Designing a minibinder for 3-aminobutyryl-CoA ammonia lyase

Target, 3-aminobutyryl-CoA ammonia lyase from Actinomycetes: MFDLRSADDEAMIRLRLAPSDARYAGGLVPGSKAMEIFADLETELALREGGDEGLCAAYESVQFTAPLRVGDFVEGVARVVSSGRRSRRIEARIYKVLGVDEHGARIDLPEPVLAATAVATVVVGTLETVSA

Starting binder: GKVIVEVTEDENTIEIFIELVDDDGNLLYGVAAFRFRGQYWVIVAEKKDGKFKYAAKVFKDKEDFKKAVAALEEFLRERS

In silico complex, binder last:
Amino acid sequence: MFDLRSADDEAMIRLRLAPSDARYAGGLVPGSKAMEIFADLETELALREGGDEGLCAAYESVQFTAPLRVGDFVEGVARVVSSGRRSRRIEARIYKVLGVDEHGARIDLPEPVLAATAVATVVVGTLETVSA
Amino acid sequence: GKVIVEVTEDENTIEIFIELVDDDGNLLYGVAAFRFRGQYWVIVAEKKDGKFKYAAKVFKDKEDFKKAVAALEEFLRERS
């Protein structure tokens, strides 16, 4: 299930990768773009659950499992998988949901393709607390 | 092959992209090295057997990051 409706502990972003996102030959989009998407999802969850943008304390893991290219439609989804008083452990995934070939024609994807995953810890309530 | 390097650096930003392309223009390696949320990331995409494989490393120290990126560039130029 990739159409996760907004719940207080879930976030979703759908976007199309733009020419400005590519950095390599063949229109390949670098992993730094995936990190930006993860950060936006994490920030949304922190704002909704903790009342501020939060501070990412650590990534426990980040994995890249398929290429992303200019023109791809991607869907980032994230959820809070555990919570402490000021911390949220967030699992996020980025899927390629629709592809486009070099001629602008749709590439059929029988199912979304997992392109990246991350597990991060975000600290919330930082307006009154300084992180180290 | 050919190594192409793009660097953007200012007071708050550092982004370094390195690619190695073969003589036909196909990407063999893509390196993204950047500061992100207080840490320095290096993400390598390597084309193996027609597919891309990825590795990522995180540095807290900017100088260790710069040394790692320099070593990667040298490695790629030796293969170019």
């Amino acid at each position: 299930m990739f159409d996760l409706r907004s719940a207080d502990d879930e976030a979703m972003i759908r976007l199309r990768l733009a020419p400005s996102d590519a950095r390599y030959a063949g229109g390949l989009v670098p992993g730094s773009k995936a990190m930006e998407i993860f950060a936006d999802l994490e920030t949304e969850l922190a704002l909704r659950e903790g009342g501020d943008e939060g501070l990412c304390a650590a990534y426990e893991s980040v994995q890249f499992t398929a290429p992303l290219r200019v023109g791809d439609f991607v869907e980032g989804v994230a959820r809070v998988v555990s919570s402490g008083r000021r911390s949220r452990r967030i699992e996020a995934r980025i899927y390629k949901v629709l592809g486009v070939d070099e001629h602008g024609a749709r590439i059929d994807l029988p199912e979304p393709v997992l392109a990246a995953t991350a597990v991060a810890t975000v600290v919330v309530g930082t307006l009154e607390t300084v992180s180290a | 092959g050919k190594v192409i390097v793009e660097v953007t650096e200012d007071e708050n930003t550092i982004e370094i992209f390195i690619e190695l392309v073969d003589d036909d223009g196909n990407l063999l390696y893509g390196v993204a090295a950047f500061r992100f949320r207080g840490q320095y990331w290096v993400i390598v995409a390597e084309k193996k057997d027609g597919k891309f494989k990825y590795a990522a490393k995180v540095f807290k120290d900017k100088e260790d990051f710069k040394k790692a990126v320099a070593a990667l560039e040298e490695f790629l130029r030796e293969r170019s």

All structures and binding changes here are a computer model's predictions, not experimental observations.

Design 1. Q: What happens when binder Tyr54 is changed to Phe, in strand 5?
A: The modelled interface deteriorates sharply. Tyr54 rests against the target's Phe64, and without its hydroxyl the binder cannot be placed reliably. That contact does not explain the loss, since the ring remains. The starting sequence stays the working design.

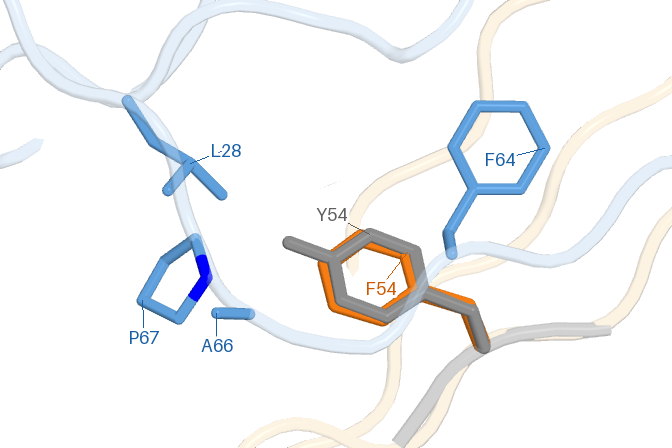
Tyr54 to Phe overlaid on the earlier pose, with the old side chain gray, the new one orange, and target Leu28, Phe64, Ala66 and Pro67 blue. In every panel, a dashed line is a polar contact in that particular model; some don't hold up in repeat predictions, and the text doesn't count them.

Design 2. Q: What about binder Ile18 to Val, in strand 2?
A: This is expected to be a much weaker binder, and the change is dropped. Ile18 only grazes the target's Tyr24, yet the variant has no dependable docking position. Perhaps the lost carbon supports the binder's own fold.

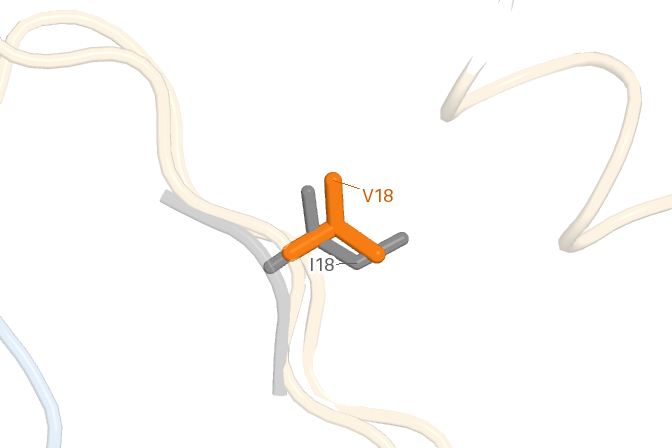
Ile18 to Val overlaid on the earlier pose, with no target residue near enough to draw.

Design 3. Q: How do binder Phe36 to Arg, Ile43 to Thr and Ala45 to Ser fare together?
A: The modelled interface deteriorates greatly, and none is kept. Phe36, in strand 3, lies against the target's Met35, Glu36 and Ala39. In strand 4, Ile43 meets target Gly31 and Phe64, while Ala45 brushes Leu28. The variant's placement is uncertain. Making this greasy surface polar is a plausible cause, but no single change can be blamed here.

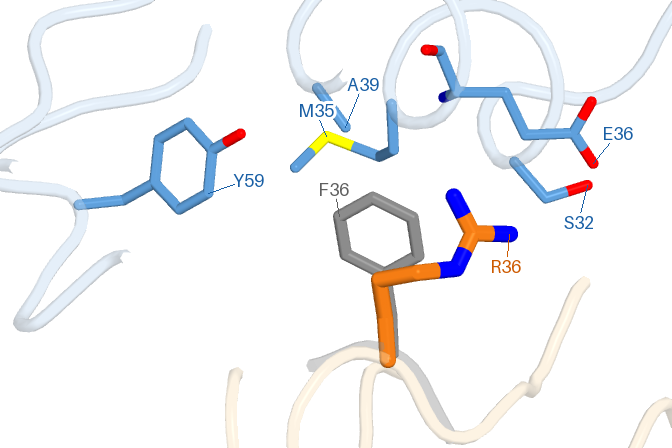
Phe36 to Arg overlaid on the earlier pose, near target Met35, Glu36, Ala39 and Tyr59.

Design 4. Q: What does binder Leu27 to Ile do, in a loop?
A: A far weaker binder is expected, so Leu stays. It nestles against the target's Tyr24 and Leu28, whereas Ile yields no trustworthy complex. The two are equally large, suggesting that branching next to the backbone fits poorly here.

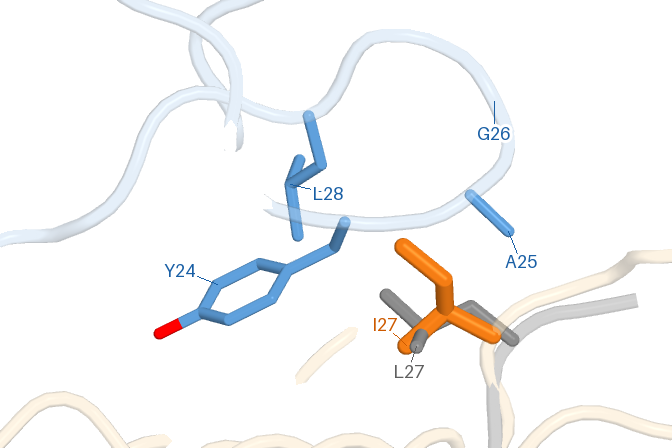
Leu27 to Ile overlaid on the earlier pose, near target Tyr24 and Leu28.

Design 5. Q: And binder Ile43 to Gly?
A: The modelled interface deteriorates badly, and Ile is retained. The side chain that covered the target's Gly31 and Phe64 is gone, and the binder's position becomes doubtful. Glycine probably leaves a cavity and may also loosen the strand.

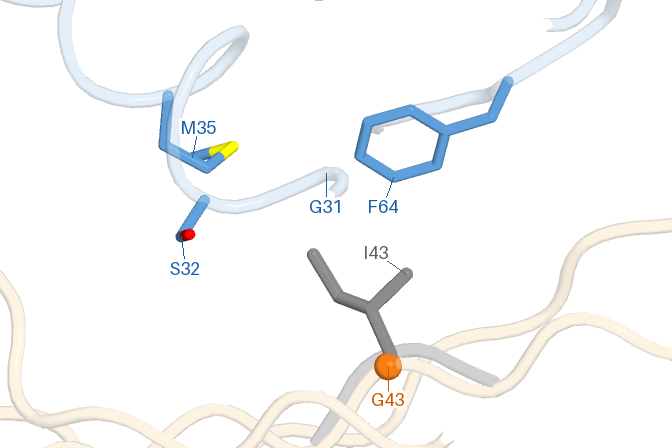
Ile43 to Gly overlaid on the earlier pose, near target Gly31 and Phe64.

Design 6. Q: What follows from binder Glu19 to Gln, in strand 2?
A: This is expected to be a stronger binder, and it becomes the working design. Glu19 lies against the target's Tyr24 and hydrogen-bonds to the backbone of Ala25. Gln keeps both interactions and also bonds to the backbone of target Arg23. Its amide can donate as well as accept hydrogen bonds, which likely suits this loop.

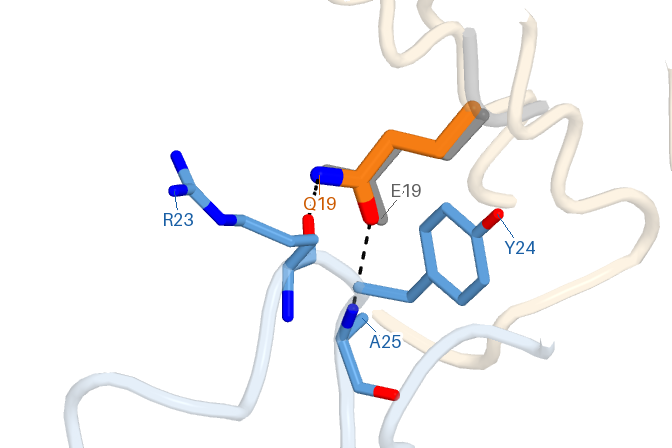
Glu19 to Gln beside target Arg23, Tyr24 and Ala25.

Design 7. Q: How does binder Phe36 to Arg do alone?
A: The modelled interface deteriorates severely, so the change is discarded. Phe36 covers the target's Met35 and Ala39, but with Arg no convincing complex emerges. A charged, flexible side chain probably substitutes poorly for a ring on this nonpolar stretch of helix.

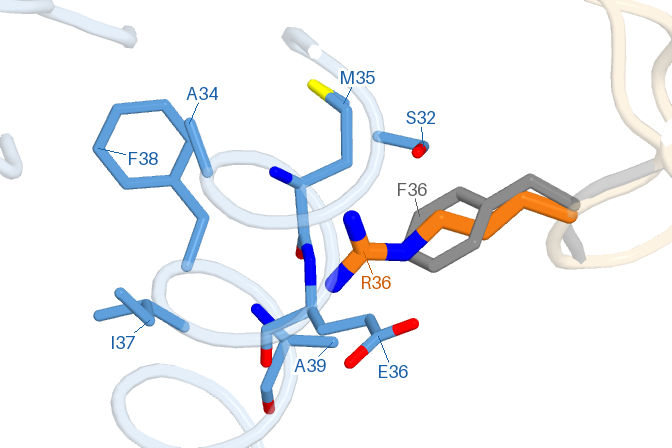
Phe36 to Arg overlaid on the earlier pose, near target Met35, Glu36 and Ala39.

Design 8. Q: What comes of binder Phe17 to Ala, in strand 2?
A: Expect a much weaker binder; the working design stands. The ring sits against the target's Arg23, Tyr24 and Pro30, and docking becomes unreliable without it. A methyl group presumably cannot fill that space.

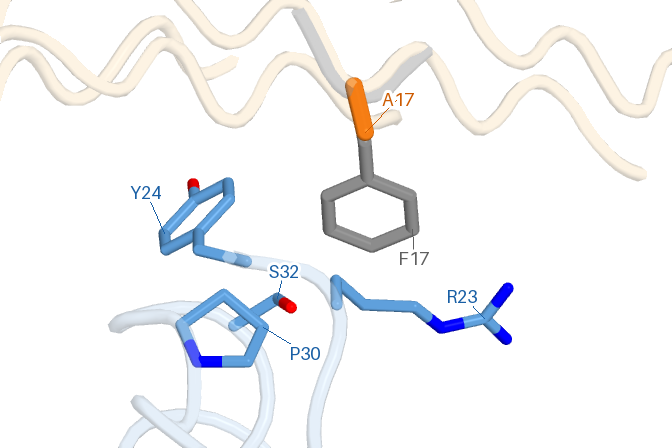
Phe17 to Ala overlaid on the earlier pose, near target Arg23, Tyr24 and Pro30.

Design 9. Q: What comes of binder Phe17 to Tyr?
A: The modelled interface improves, and Tyr17 joins Gln19 in the working design. The ring still meets the target's Arg23, Tyr24 and Pro30, and a hydrogen bond to Ser32 appears. Elsewhere, binder Phe52 gains contact with target Pro67. Adding a polar bond without sacrificing packing may explain the gain.

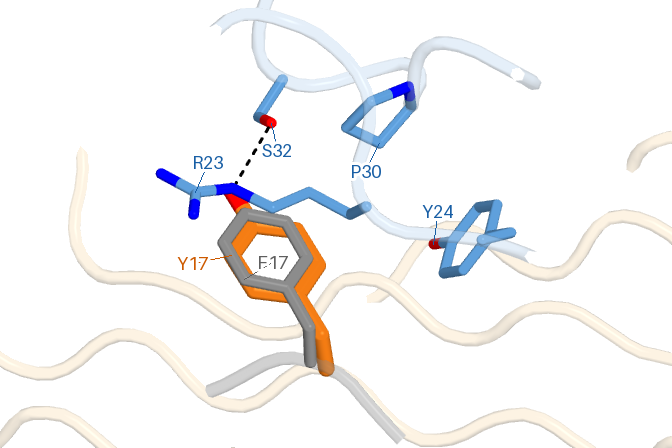
Phe17 to Tyr beside target Arg23, Tyr24, Pro30 and Ser32.

Design 10. Q: How does binder Ile43 to Val compare?
A: It is expected to be a far weaker binder and is set aside. Val still touches the target's Phe64 but no longer reaches Gly31. Because glycine has no side chain, the binder probably needs Ile's full length to close the gap.

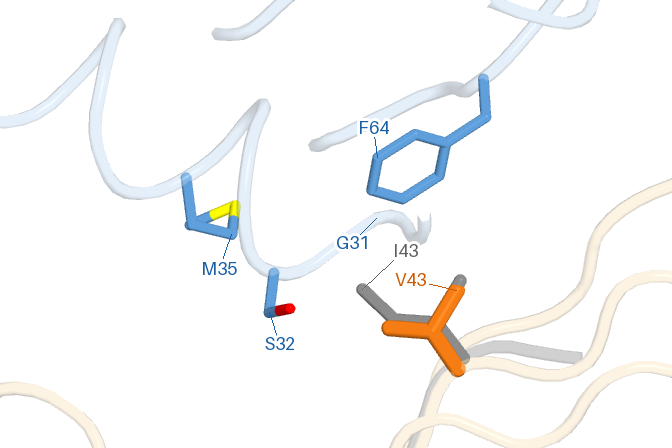
Ile43 to Val beside target Gly31 and Phe64.

Design 11. Q: What about binder Arg37 to Lys, in a loop?
A: The modelled interface deteriorates markedly, and Arg stays. Arg37 leans on the target's Ala39 and forms a salt bridge with Glu42; Lys gives up both and touches Ala57 instead. Binder Tyr17 also loses target Tyr24, and binder Phe52 loses target Pro67. Arg's reach and broad charged tip seem to matter beyond charge alone.

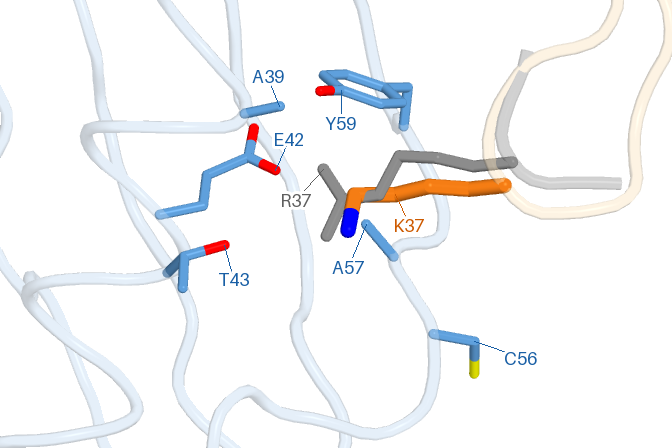
Arg37 to Lys beside target Ala39, Glu42 and Ala57.

Design 12. Q: What does binder Gly30 to Ala do, in strand 3?
A: The modelled interface holds about level, and the change is not adopted. Gly30 scarcely reaches the target's Tyr24, while Ala rests against it. There is apparently room for a methyl group, but little to gain from it.

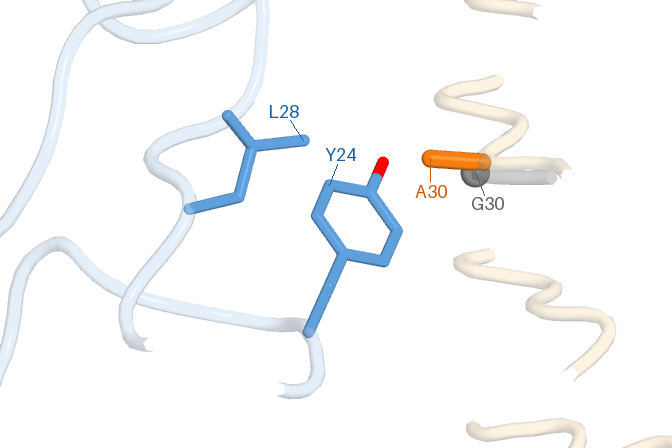
Gly30 to Ala beside target Tyr24 and Leu28.

Design 13. Q: And binder Trp41 to Leu, in strand 4?
A: Predicted binding is about the same, and the working design keeps Trp. Trp41 spans the target's Met35, Tyr59 and Val62, whereas Leu reaches only Met35. Binder Gln39 now touches target Ala58 and hydrogen-bonds to the backbone of Tyr59, and binder Tyr54 replaces Phe52 against target Pro67. These adjustments may offset the lost packing.

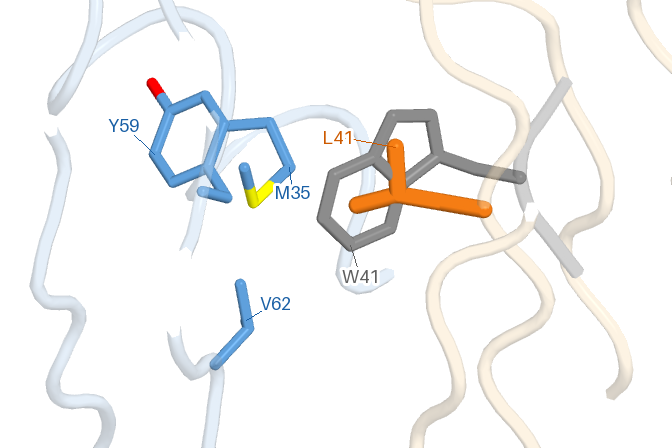
Trp41 to Leu beside target Met35, Tyr59 and Val62.

Design 14. Q: What happens with binder Ala32 to Asp, in strand 3?
A: A much weaker binder is expected, so Ala remains. Its backbone hydrogen-bonds to the target's Tyr24, and the Asp variant finds no secure placement. Asp has the same backbone, so the trouble is probably a larger, charged side chain in close quarters.

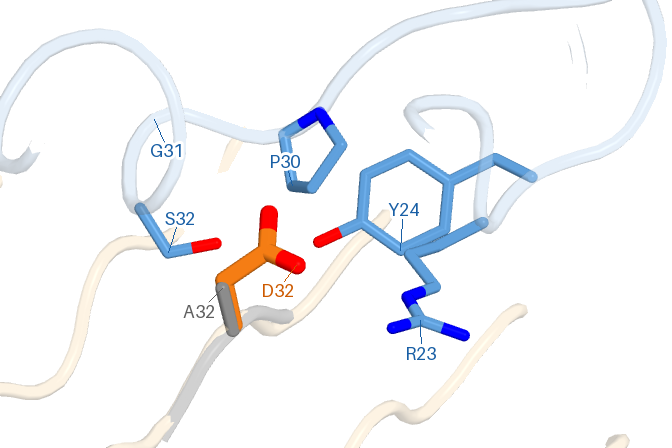
Ala32 to Asp overlaid on the earlier pose, near target Tyr24, Pro30 and Gly31.

Design 15. Q: How does binder Phe36 to Tyr fare?
A: The modelled interface deteriorates greatly, and Phe is kept. Tyr preserves the contacts with the target's Met35 and Ala39 and adds Tyr59, so the contacts do not explain the result. As with Arg, a polar group may be costly to bury here.

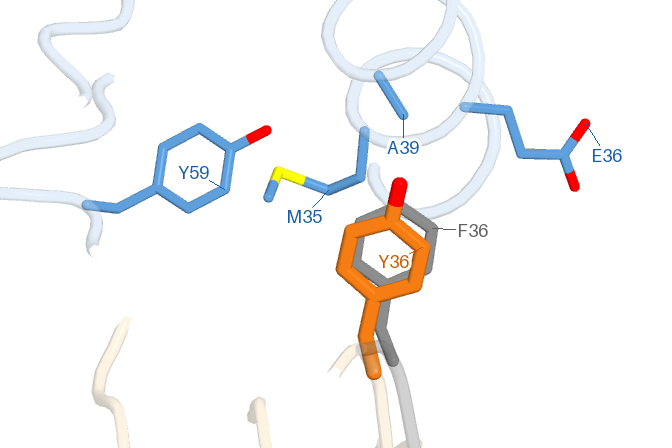
Phe36 to Tyr beside target Met35, Ala39 and Tyr59.

Design 16. Q: What follows from binder Gln19 to Leu?
A: This is expected to be a far weaker binder, and Gln stays. Gln19 touches the target's Tyr24 and bonds to the backbone of Arg23 and Ala25. Leu's side chain cannot make hydrogen bonds, which may be why the variant docks so uncertainly.

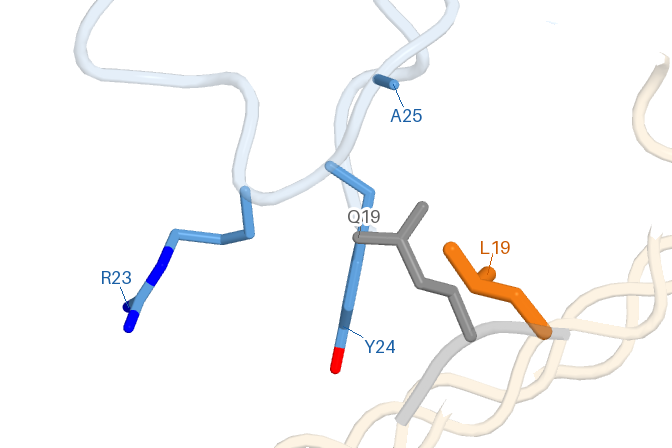
Gln19 to Leu beside target Arg23, Tyr24 and Ala25.

Design 17. Q: What about binder Tyr17 to Glu?
A: The modelled interface deteriorates steeply, and the change is dropped. Tyr17 contacts the target's Arg23, Tyr24 and Pro30 and bonds to Ser32. Glu could in principle pair with Arg23, yet no credible complex results. Together with the Ala variant, this suggests the site needs a ring.

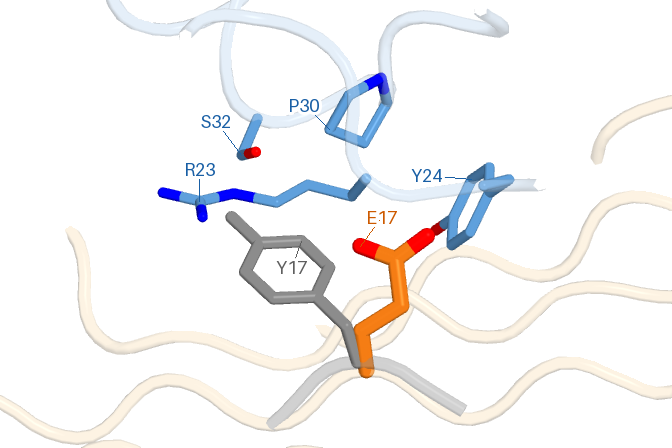
Tyr17 to Glu overlaid on the earlier pose, near target Arg23, Tyr24, Pro30 and Ser32.

Design 18. Q: And binder Glu15 to Asp, in strand 2?
A: A weaker binder is expected, so Glu remains. Glu15 just reaches the target's Arg23, while Asp has no lasting contact with the target. The shorter side chain may forfeit a little electrostatic attraction.

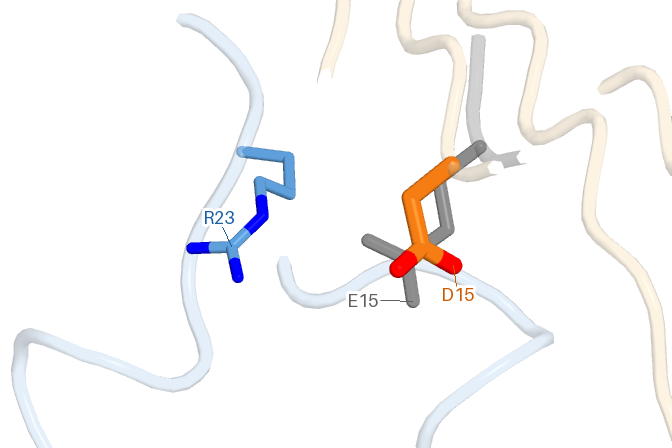
Glu15 to Asp beside target Arg23.

Design 19. Q: How do binder Tyr17 to Phe, Leu27 to Phe and Tyr54 to Phe fare together?
A: The modelled interface improves, and all three enter the working design. Phe17 keeps its packing but loses the bond to the target's Ser32. Phe27 meets target Tyr24 and Leu28, as Leu did. Phe54 extends beyond target Phe64 to Thr65, Ala66 and Pro67, while binder Lys47 comes near the like-charged target Arg69. Broader packing may outweigh the costs, but no single change can take the credit. Earlier, Tyr54 to Phe alone did badly and Tyr17 beat Phe, so context appears to matter.

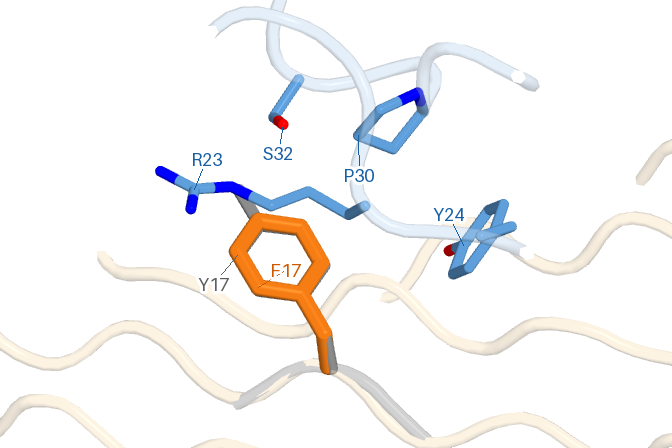
Tyr17 to Phe beside target Arg23, Tyr24, Pro30 and Ser32.

Design 19 is the best overall. It differs from the start by Glu19 to Gln, Leu27 to Phe and Tyr54 to Phe, has a confidently modelled interface, and is expected to be a much stronger binder.

Final binder: GKVIVEVTEDENTIEIFIQLVDDDGNFLYGVAAFRFRGQYWVIVAEKKDGKFKFAAKVFKDKEDFKKAVAALEEFLRERS

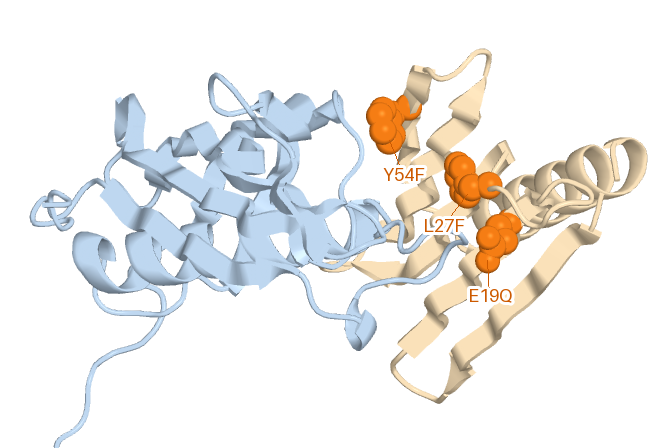
The final complex, with the target pale blue, the binder pale orange, and side chains that differ from the start as orange spheres.

What, then, does this target want? Around its Arg23 to Pro30 loop, the predictions favor an aromatic ring at binder position 17, Gln at 19 to bond with the target's backbone, and Leu or, in the final combination, Phe at 27. The backbone of binder Val31 and Ala32 hydrogen-bonds to target Tyr24.

Along the target's helices, the predictions favor nonpolar packing from binder Phe34, Phe36 and Ile43, with Arg37 pairing with target Glu42. Binder position 41 accepts Trp or Leu. Rings at binder positions 52 and 54 cover target Leu28 and the stretch from Phe64 to Pro67, though Phe54 is favored only in combination.

The predictions argue against shortening binder residues 15, 17, 18 or 43, placing acids at 17 or 32, adding polarity at 36, and using Leu at 19, Ile at 27 or Lys at 37. Even conservative changes can be costly here, and each should be judged within the whole sequence.